Engineer: The target is a DUF6894 domain-containing protein from Aureimonas sp. Leaf454, possibly just one domain of it: MPRYFFHVVSTTGTVHDPEGSELADLDAALDEAIENARDAMSRSISRGHDVSRRDAIRICDEGGLVLRVVPYTDAILSDGD

The starting binder is a nanobody: QVKLQQSGGGLVQPGGSLRLSCAASESISSAFAIGWYRQAPGNQRELVATIFISGSTYYADSVKGRFTISRDNAKNTVYLQMNNLEPGDTAVYYCNLIIHRRGERSPSYWGQGTQVTVSS

Co-folded model of the target and the binder:
Amino acid sequence: MPRYFFHVVSTTGTVHDPEGSELADLDAALDEAIENARDAMSRSISRGHDVSRRDAIRICDEGGLVLRVVPYTDAILSDGD
Amino acid sequence: QVKLQQSGGGLVQPGGSLRLSCAASESISSAFAIGWYRQAPGNQRELVATIFISGSTYYADSVKGRFTISRDNAKNTVYLQMNNLEPGDTAVYYCNLIIHRRGERSPSYWGQGTQVTVSS
């Protein structure tokens, strides 16, 4: 299975995913990134912080090519059907 | 199934402009993202620009300031305005529509491709 990397880009820098995840395809990687963004925002709220609305996840391949982008705000707005 | 019909490509001189269109067979107002990719012969398909459900946008560094993505929900159409074109922009351009579905794989759909050629 392909390996995808989920780097978190913010206004202050990038938190790199050092390990990546093996997933079936890019559509599966999108689903993972949306869940990761939602989980991160939920944890921020639980600690009494505002959500990181300017953050985004960049889904990259092993070579660093950007394949898709998931802004945190769009992760909470997306609800298919 | 969502069908995407592309138009607007062609041959243009360096410095010229083109507008690509991508018309969807269904409503795009709730799509997670609609974007443009391009592929030159022998290369991988690269992400060019995306417009998200919130209206926010992403641009690859190689096209920032020259390309503008926009959407018209009433016409179910996404546009890529390409200005100040360079020979390096020569590629087949594909639109891609992403529907996020909770609990299932999120399907994505591709247009048929539109050739853009920048040559003197």

How does it sit?

Analyst: All structures and binding effects here are computed, not measured. Numbering runs sequentially along each chain, without an antibody scheme. The binder's Phe32, in CDR1, rests against the target's Leu30, Ile34 and Val70. CDR2 covers target Val69, Pro71 and Asp74, while CDR3 reaches the helix bearing Asp27 and Asp31. The framework meets the target from Leu65 to Arg68.

Engineer: What does the first step, Ile53Arg in CDR2, do?

Analyst: It gives a better predicted binder and becomes the running best. Isoleucine lies against the target's Asp74 and Leu77, whereas arginine only grazes them and Ser78. Those contacts don't explain the gain, though a positive charge plausibly suits this acidic neighborhood.

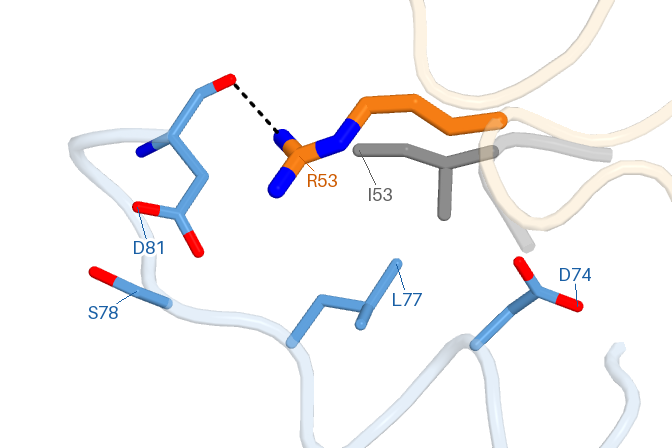
Ile53Arg near target Asp74, Leu77, Ser78 and Asp81, with the old side chain gray, the new one orange and target residues blue. These views use one predicted model apiece and draw its polar contacts as dashes; only those that persist from model to model count as bonds in the text.

Engineer: And adding Ile98Glu and Pro107Arg in CDR3?

Analyst: The modelled interaction gets stronger, so both join the running best. Ile98 merely rests against the target's Arg68; glutamate forms a salt bridge with it and also touches Leu30. Either residue at 107 just brushes target Asp27, while the binder's Ser106 gains contact with Asp27 and Leu30. The charge pair is an appealing explanation, but neither mutation is isolated.

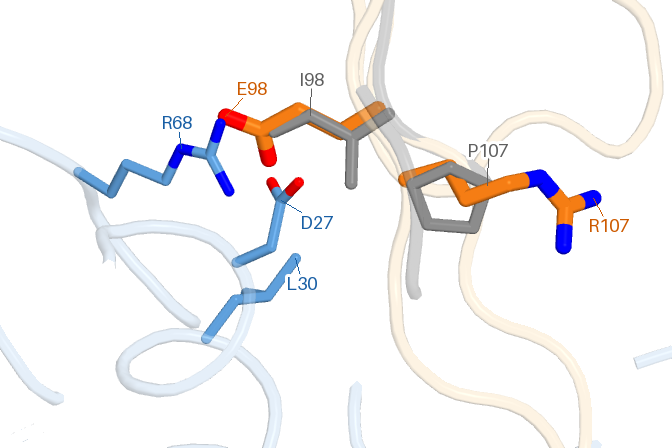
Ile98Glu and Pro107Arg with target Asp27, Leu30 and Arg68.

Engineer: What about Phe32Met in CDR1 with Ser106Met in CDR3?

Analyst: That scores far below the running best. Phe32 normally covers the target's hydrophobic Leu30, Ile34 and Val70, and Ser106 hydrogen-bonds to Asp31. Methionine offers neither a flat ring nor a hydroxyl, but the variant has no reliable placement, so the cause stays open.

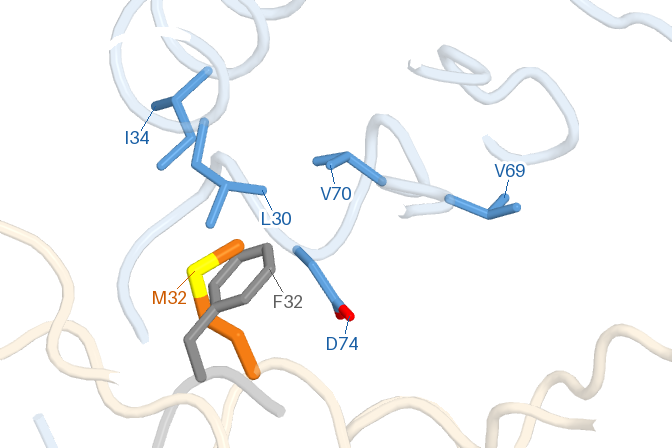
Phe32Met with target Leu30, Ile34, Val69, Val70 and Asp74.

Engineer: How do Phe52Tyr in CDR2 and Glu98Asn fare?

Analyst: They make a poorer predicted binder and are dropped. Tyrosine keeps phenylalanine's contacts with target Val69, Pro71 and Asp74, adding a hydrogen bond to Val69's backbone. Neutral asparagine gives up the salt bridge to Arg68, and the binder's Ser108 loses its bond to that arginine too. Those losses may outweigh the new bond, though the pairing prevents firm blame.

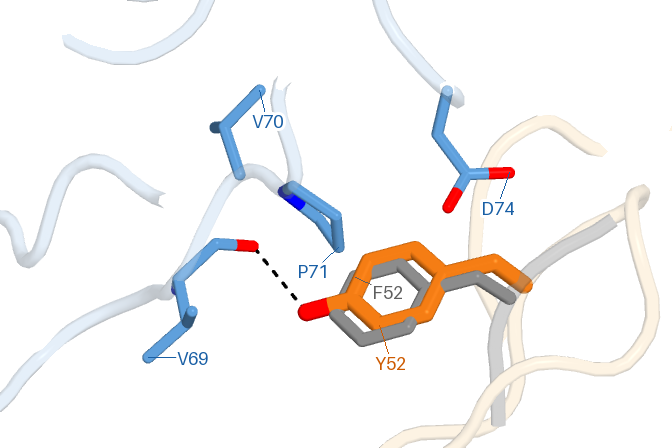
Phe52Tyr with target Val69, Val70, Pro71 and Asp74.

Engineer: Then Ser106Thr alone?

Analyst: It is computed to be strongly unfavorable. Threonine keeps serine's contacts with target Asp27 and Leu30 and its hydrogen bonds to Asp31, so the contacts don't account for this. Perhaps the extra methyl crowds the site or strains the loop.

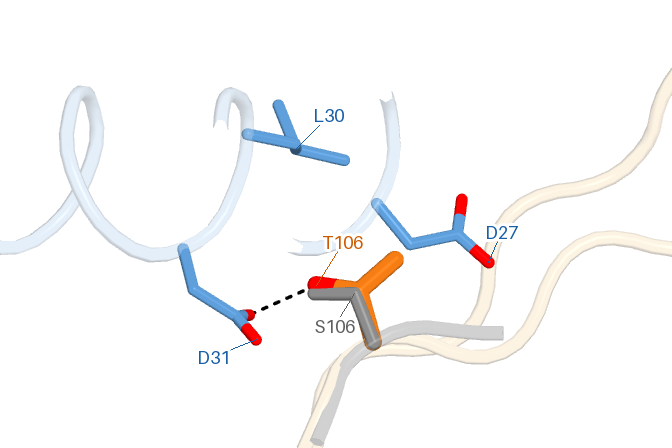
Ser106Thr with target Asp27, Leu30 and Asp31.

Engineer: What happens with Arg53Tyr and, in CDR3, Arg102Leu?

Analyst: The modelled interaction gets weaker. In the running best, Arg53 has settled into a salt bridge with target Asp81. Tyrosine trades that for contact with Ser78 and a bond from its own backbone to Asp74. Arg102 has no lasting partner, and leucine only skims target Arg38. Removing positive charge near an acidic surface may be the cost, shared in unknown proportion.

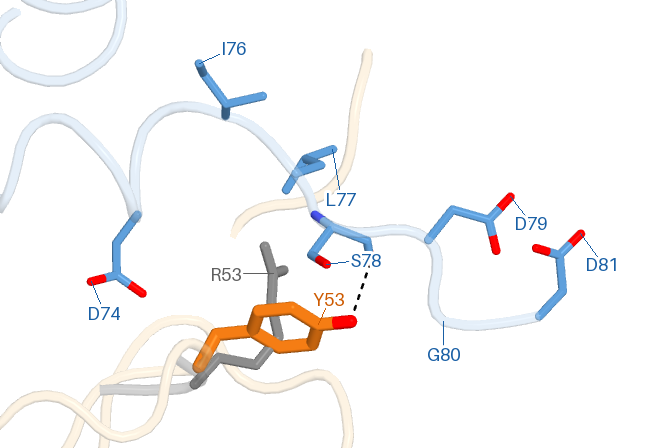
Arg53Tyr with the target stretch from Asp74 to Asp81.

Engineer: And His100Phe in CDR3?

Analyst: The result is a much poorer predicted binder. Histidine both touches the target's Ile34 and hydrogen-bonds to Asp31. Phenylalanine keeps Ile34 and reaches Ser78, but cannot make that bond. The binder's Ser106 and Ser108 also lose contacts, and its Glu98 comes close to the like-charged target Asp27. Histidine's polar ring seems to help position the loop.

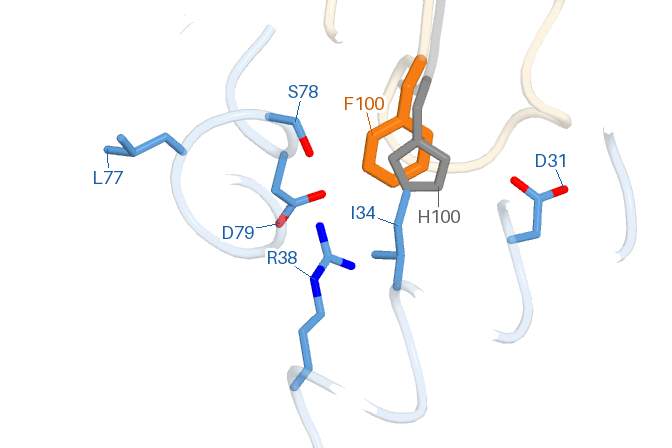
His100Phe with target Asp31, Ile34, Arg38 and Ser78.

Engineer: What does Arg102Lys do?

Analyst: It scores about level with the running best, which stays unchanged. Lysine touches the target's Asp81, where arginine has no consistent contact. The charge is preserved, and the added contact apparently counts for little.

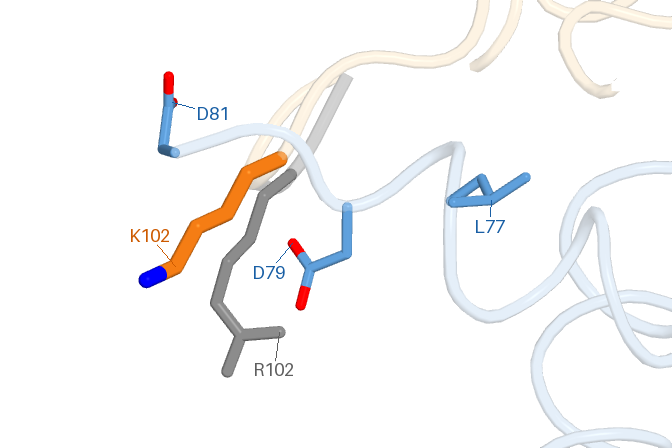
Arg102Lys with target Leu77, Asp79 and Asp81.

Engineer: How about His100Val with Ser108Tyr, both in CDR3?

Analyst: The pair is computed to be highly unfavorable. Valine cannot replace histidine's bond to target Asp31, and tyrosine is far bulkier than the serine linking Asp27 and Arg68. Either could matter; the binding arrangement is too uncertain to tell.

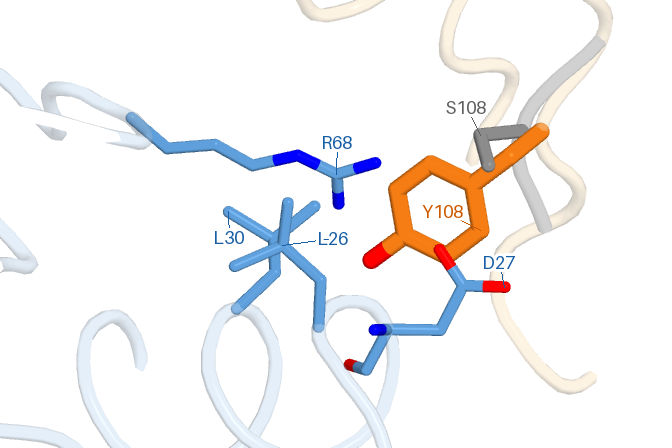
Ser108Tyr, laid onto the earlier design's pose, with target Leu26, Asp27, Leu30 and Arg68.

Engineer: And Ser54Lys in CDR2 with His100Tyr?

Analyst: The modelled interaction gets much weaker. This replaces the serine bonded to target Asp74 and the histidine bonded to Asp31. Longer side chains may not reproduce those close bonds, but no dependable complex emerges to show it.

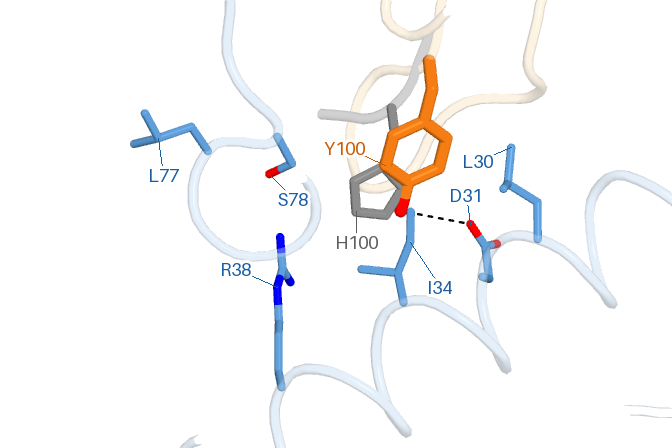
His100Tyr with target Leu30, Asp31, Ile34 and Arg38.

Engineer: What comes of Ser106Met with Ser108Arg?

Analyst: A far poorer predicted binder, with no trustworthy position on the target. The original serines bond to target Asp31, Asp27 and Arg68. Both replacements need more room, and the new arginine could repel Arg68, though that is inference.

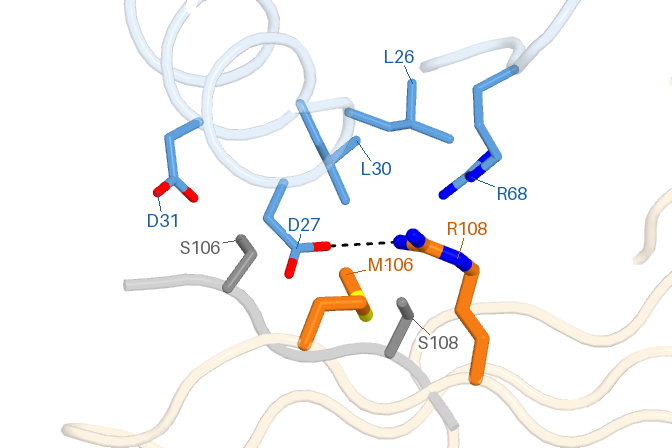
Ser106Met and Ser108Arg with target Leu26, Asp27, Leu30, Asp31 and Arg68.

Engineer: What about Glu98Trp and Arg102Trp?

Analyst: Together they score well below the running best. Trp98 reaches the target's Leu30, Ile34 and Val70, and Trp102 gains contact with Arg38. However, the salt bridge and Ser108's bond to target Arg68 disappear, and the binder's Phe32 loses Leu30. Added hydrophobic contact seemingly fails to repay what it displaces.

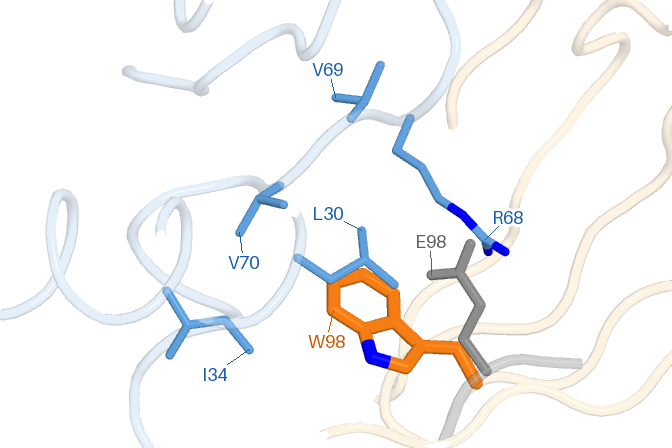
Glu98Trp with target Leu30, Ile34, Arg68, Val69 and Val70.

Engineer: How does Phe52Arg do?

Analyst: It is computed to be very unfavorable, and its placement is unresolved. Phenylalanine lies over the target's Val69 and Pro71. Despite Asp74 nearby, that nonpolar patch probably suits a ring better than a flexible, charged side chain.

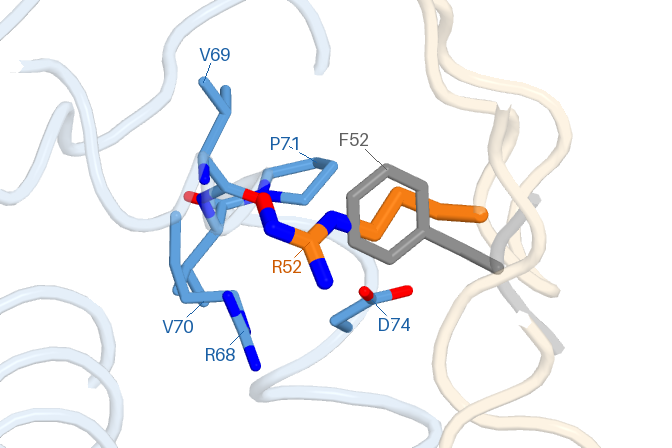
Phe52Arg with target Arg68, Val69, Val70, Pro71 and Asp74.

Engineer: And Phe32His?

Analyst: The modelled interaction weakens sharply. Histidine keeps target Asp74 and bonds to Asp81, but abandons Leu30, Ile34 and Val70. The binder's Ser54 also loses its bonds to Asp74. A smaller, polar ring appears unable to hold this hydrophobic patch.

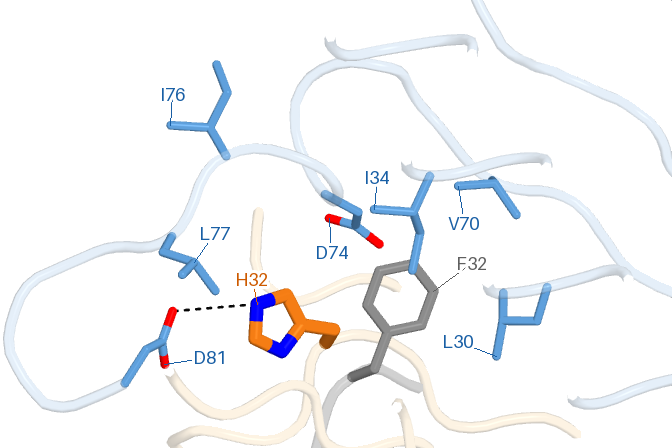
Phe32His with target Leu30, Ile34, Val70, Asp74 and Asp81.

Engineer: What does Ser106Asp give?

Analyst: It falls far below the running best, with no convincing bound arrangement. Serine's hydroxyl bonds to target Asp31, next to Asp27, and both would likely repel a carboxylate. Since neutral threonine also fares badly, size may matter as well as charge.

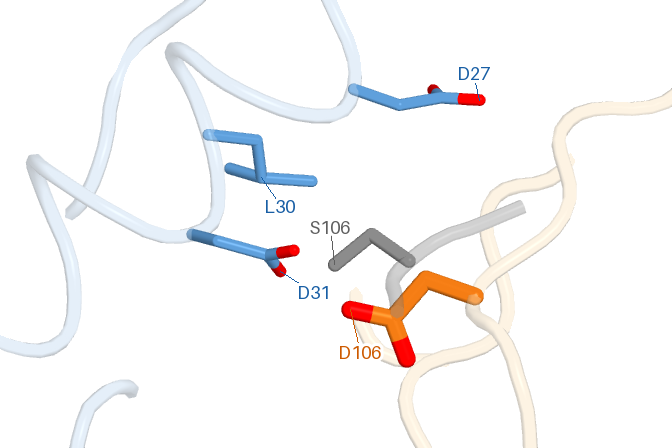
Ser106Asp with target Asp27, Leu30 and Asp31.

Engineer: And Tyr58Met in CDR2 with Ser108Ala?

Analyst: That is a much poorer predicted binder. It removes the ring resting on target Val69 and the hydroxyl bonding to Asp27 and Arg68. The new contacts cannot be read reliably, nor the two effects separated.

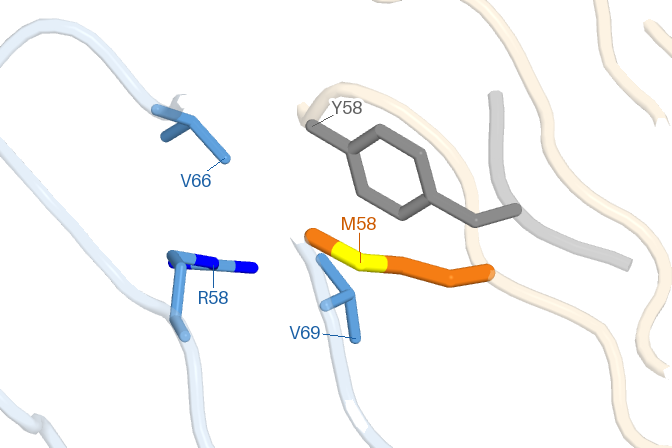
Tyr58Met with target Arg58, Val66 and Val69.

Engineer: How does Phe52Lys compare?

Analyst: It is computed to be severely unfavorable, and the binder finds no clear seat. Like arginine, lysine substitutes a charged chain for the ring over target Val69 and Pro71, reinforcing the inference that this spot needs a nonpolar face.

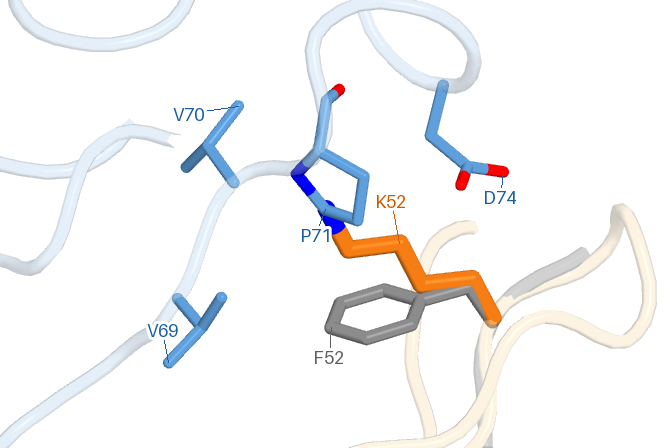
Phe52Lys, laid onto the earlier design's pose, with target Val69, Val70, Pro71 and Asp74.

Engineer: What about Ser54Arg?

Analyst: The modelled interaction gets far weaker. Arginine touches target Asp74 and Leu77 and forms a salt bridge with Asp81, but serine's hydrogen bonds to Asp74 vanish. The binder's Phe32 also loses Leu30, Ile34 and Asp74, suggesting that the long side chain shifts the binder off its hydrophobic footing.

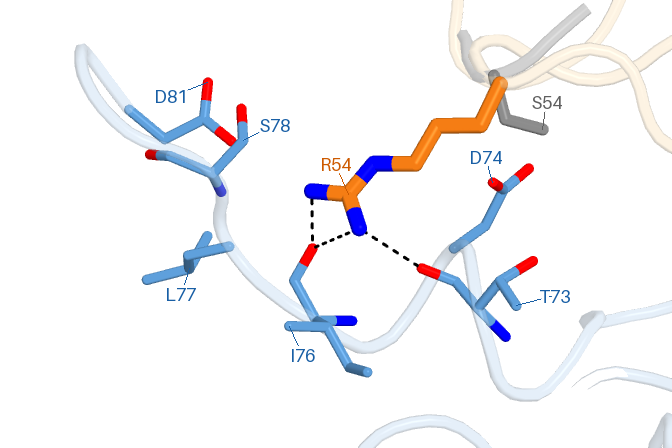
Ser54Arg with target Asp74, Leu77, Ser78 and Asp81.

Engineer: Which design is best overall?

Analyst: The one from the second step, carrying Ile53Arg, Ile98Glu and Pro107Arg. It is a far better predicted binder than the start, with a confidently modelled interface.

Its sequence is: QVKLQQSGGGLVQPGGSLRLSCAASESISSAFAIGWYRQAPGNQRELVATIFRSGSTYYADSVKGRFTISRDNAKNTVYLQMNNLEPGDTAVYYCNLEIHRRGERSRSYWGQGTQVTVSS

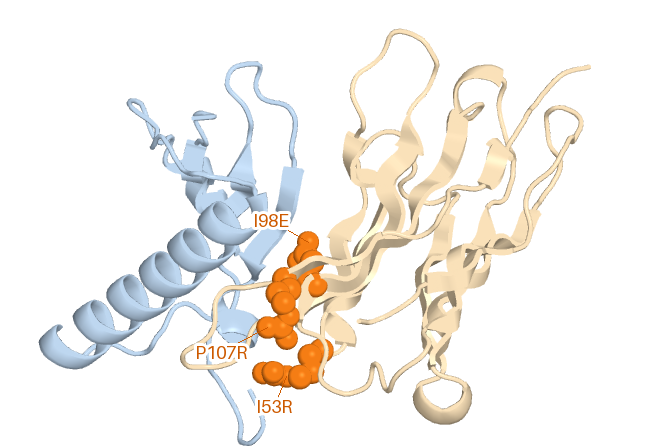
The whole final complex, with the target pale blue, the binder pale orange and side chains that differ from the start as orange spheres.

Engineer: So what does this target want from a binder?

Analyst: The predictions favor phenylalanine at binder position 32, over target Leu30, Ile34 and Val70, and at 52, over Val69 and Pro71. Around those rings they favor compact hydrogen-bonding residues: Ser54 for target Asp74, and His100 and Ser106 for Asp31. Arginine suits position 53, near target Asp81, while 102 accepts arginine or lysine. The support for Glu98 opposite target Arg68, Ser108 bridging Asp27 and Arg68, Tyr58 and Arg107 comes only from paired mutations, so it is less certain.

They disfavor a polar ring at 32, positive charge at 52, loss of the hydrogen bond at 100, and enlarging the serines at 54 and 106, the latter even by a methyl. A new salt bridge or extra hydrophobic contact is not predicted to help when it unsettles these existing interactions.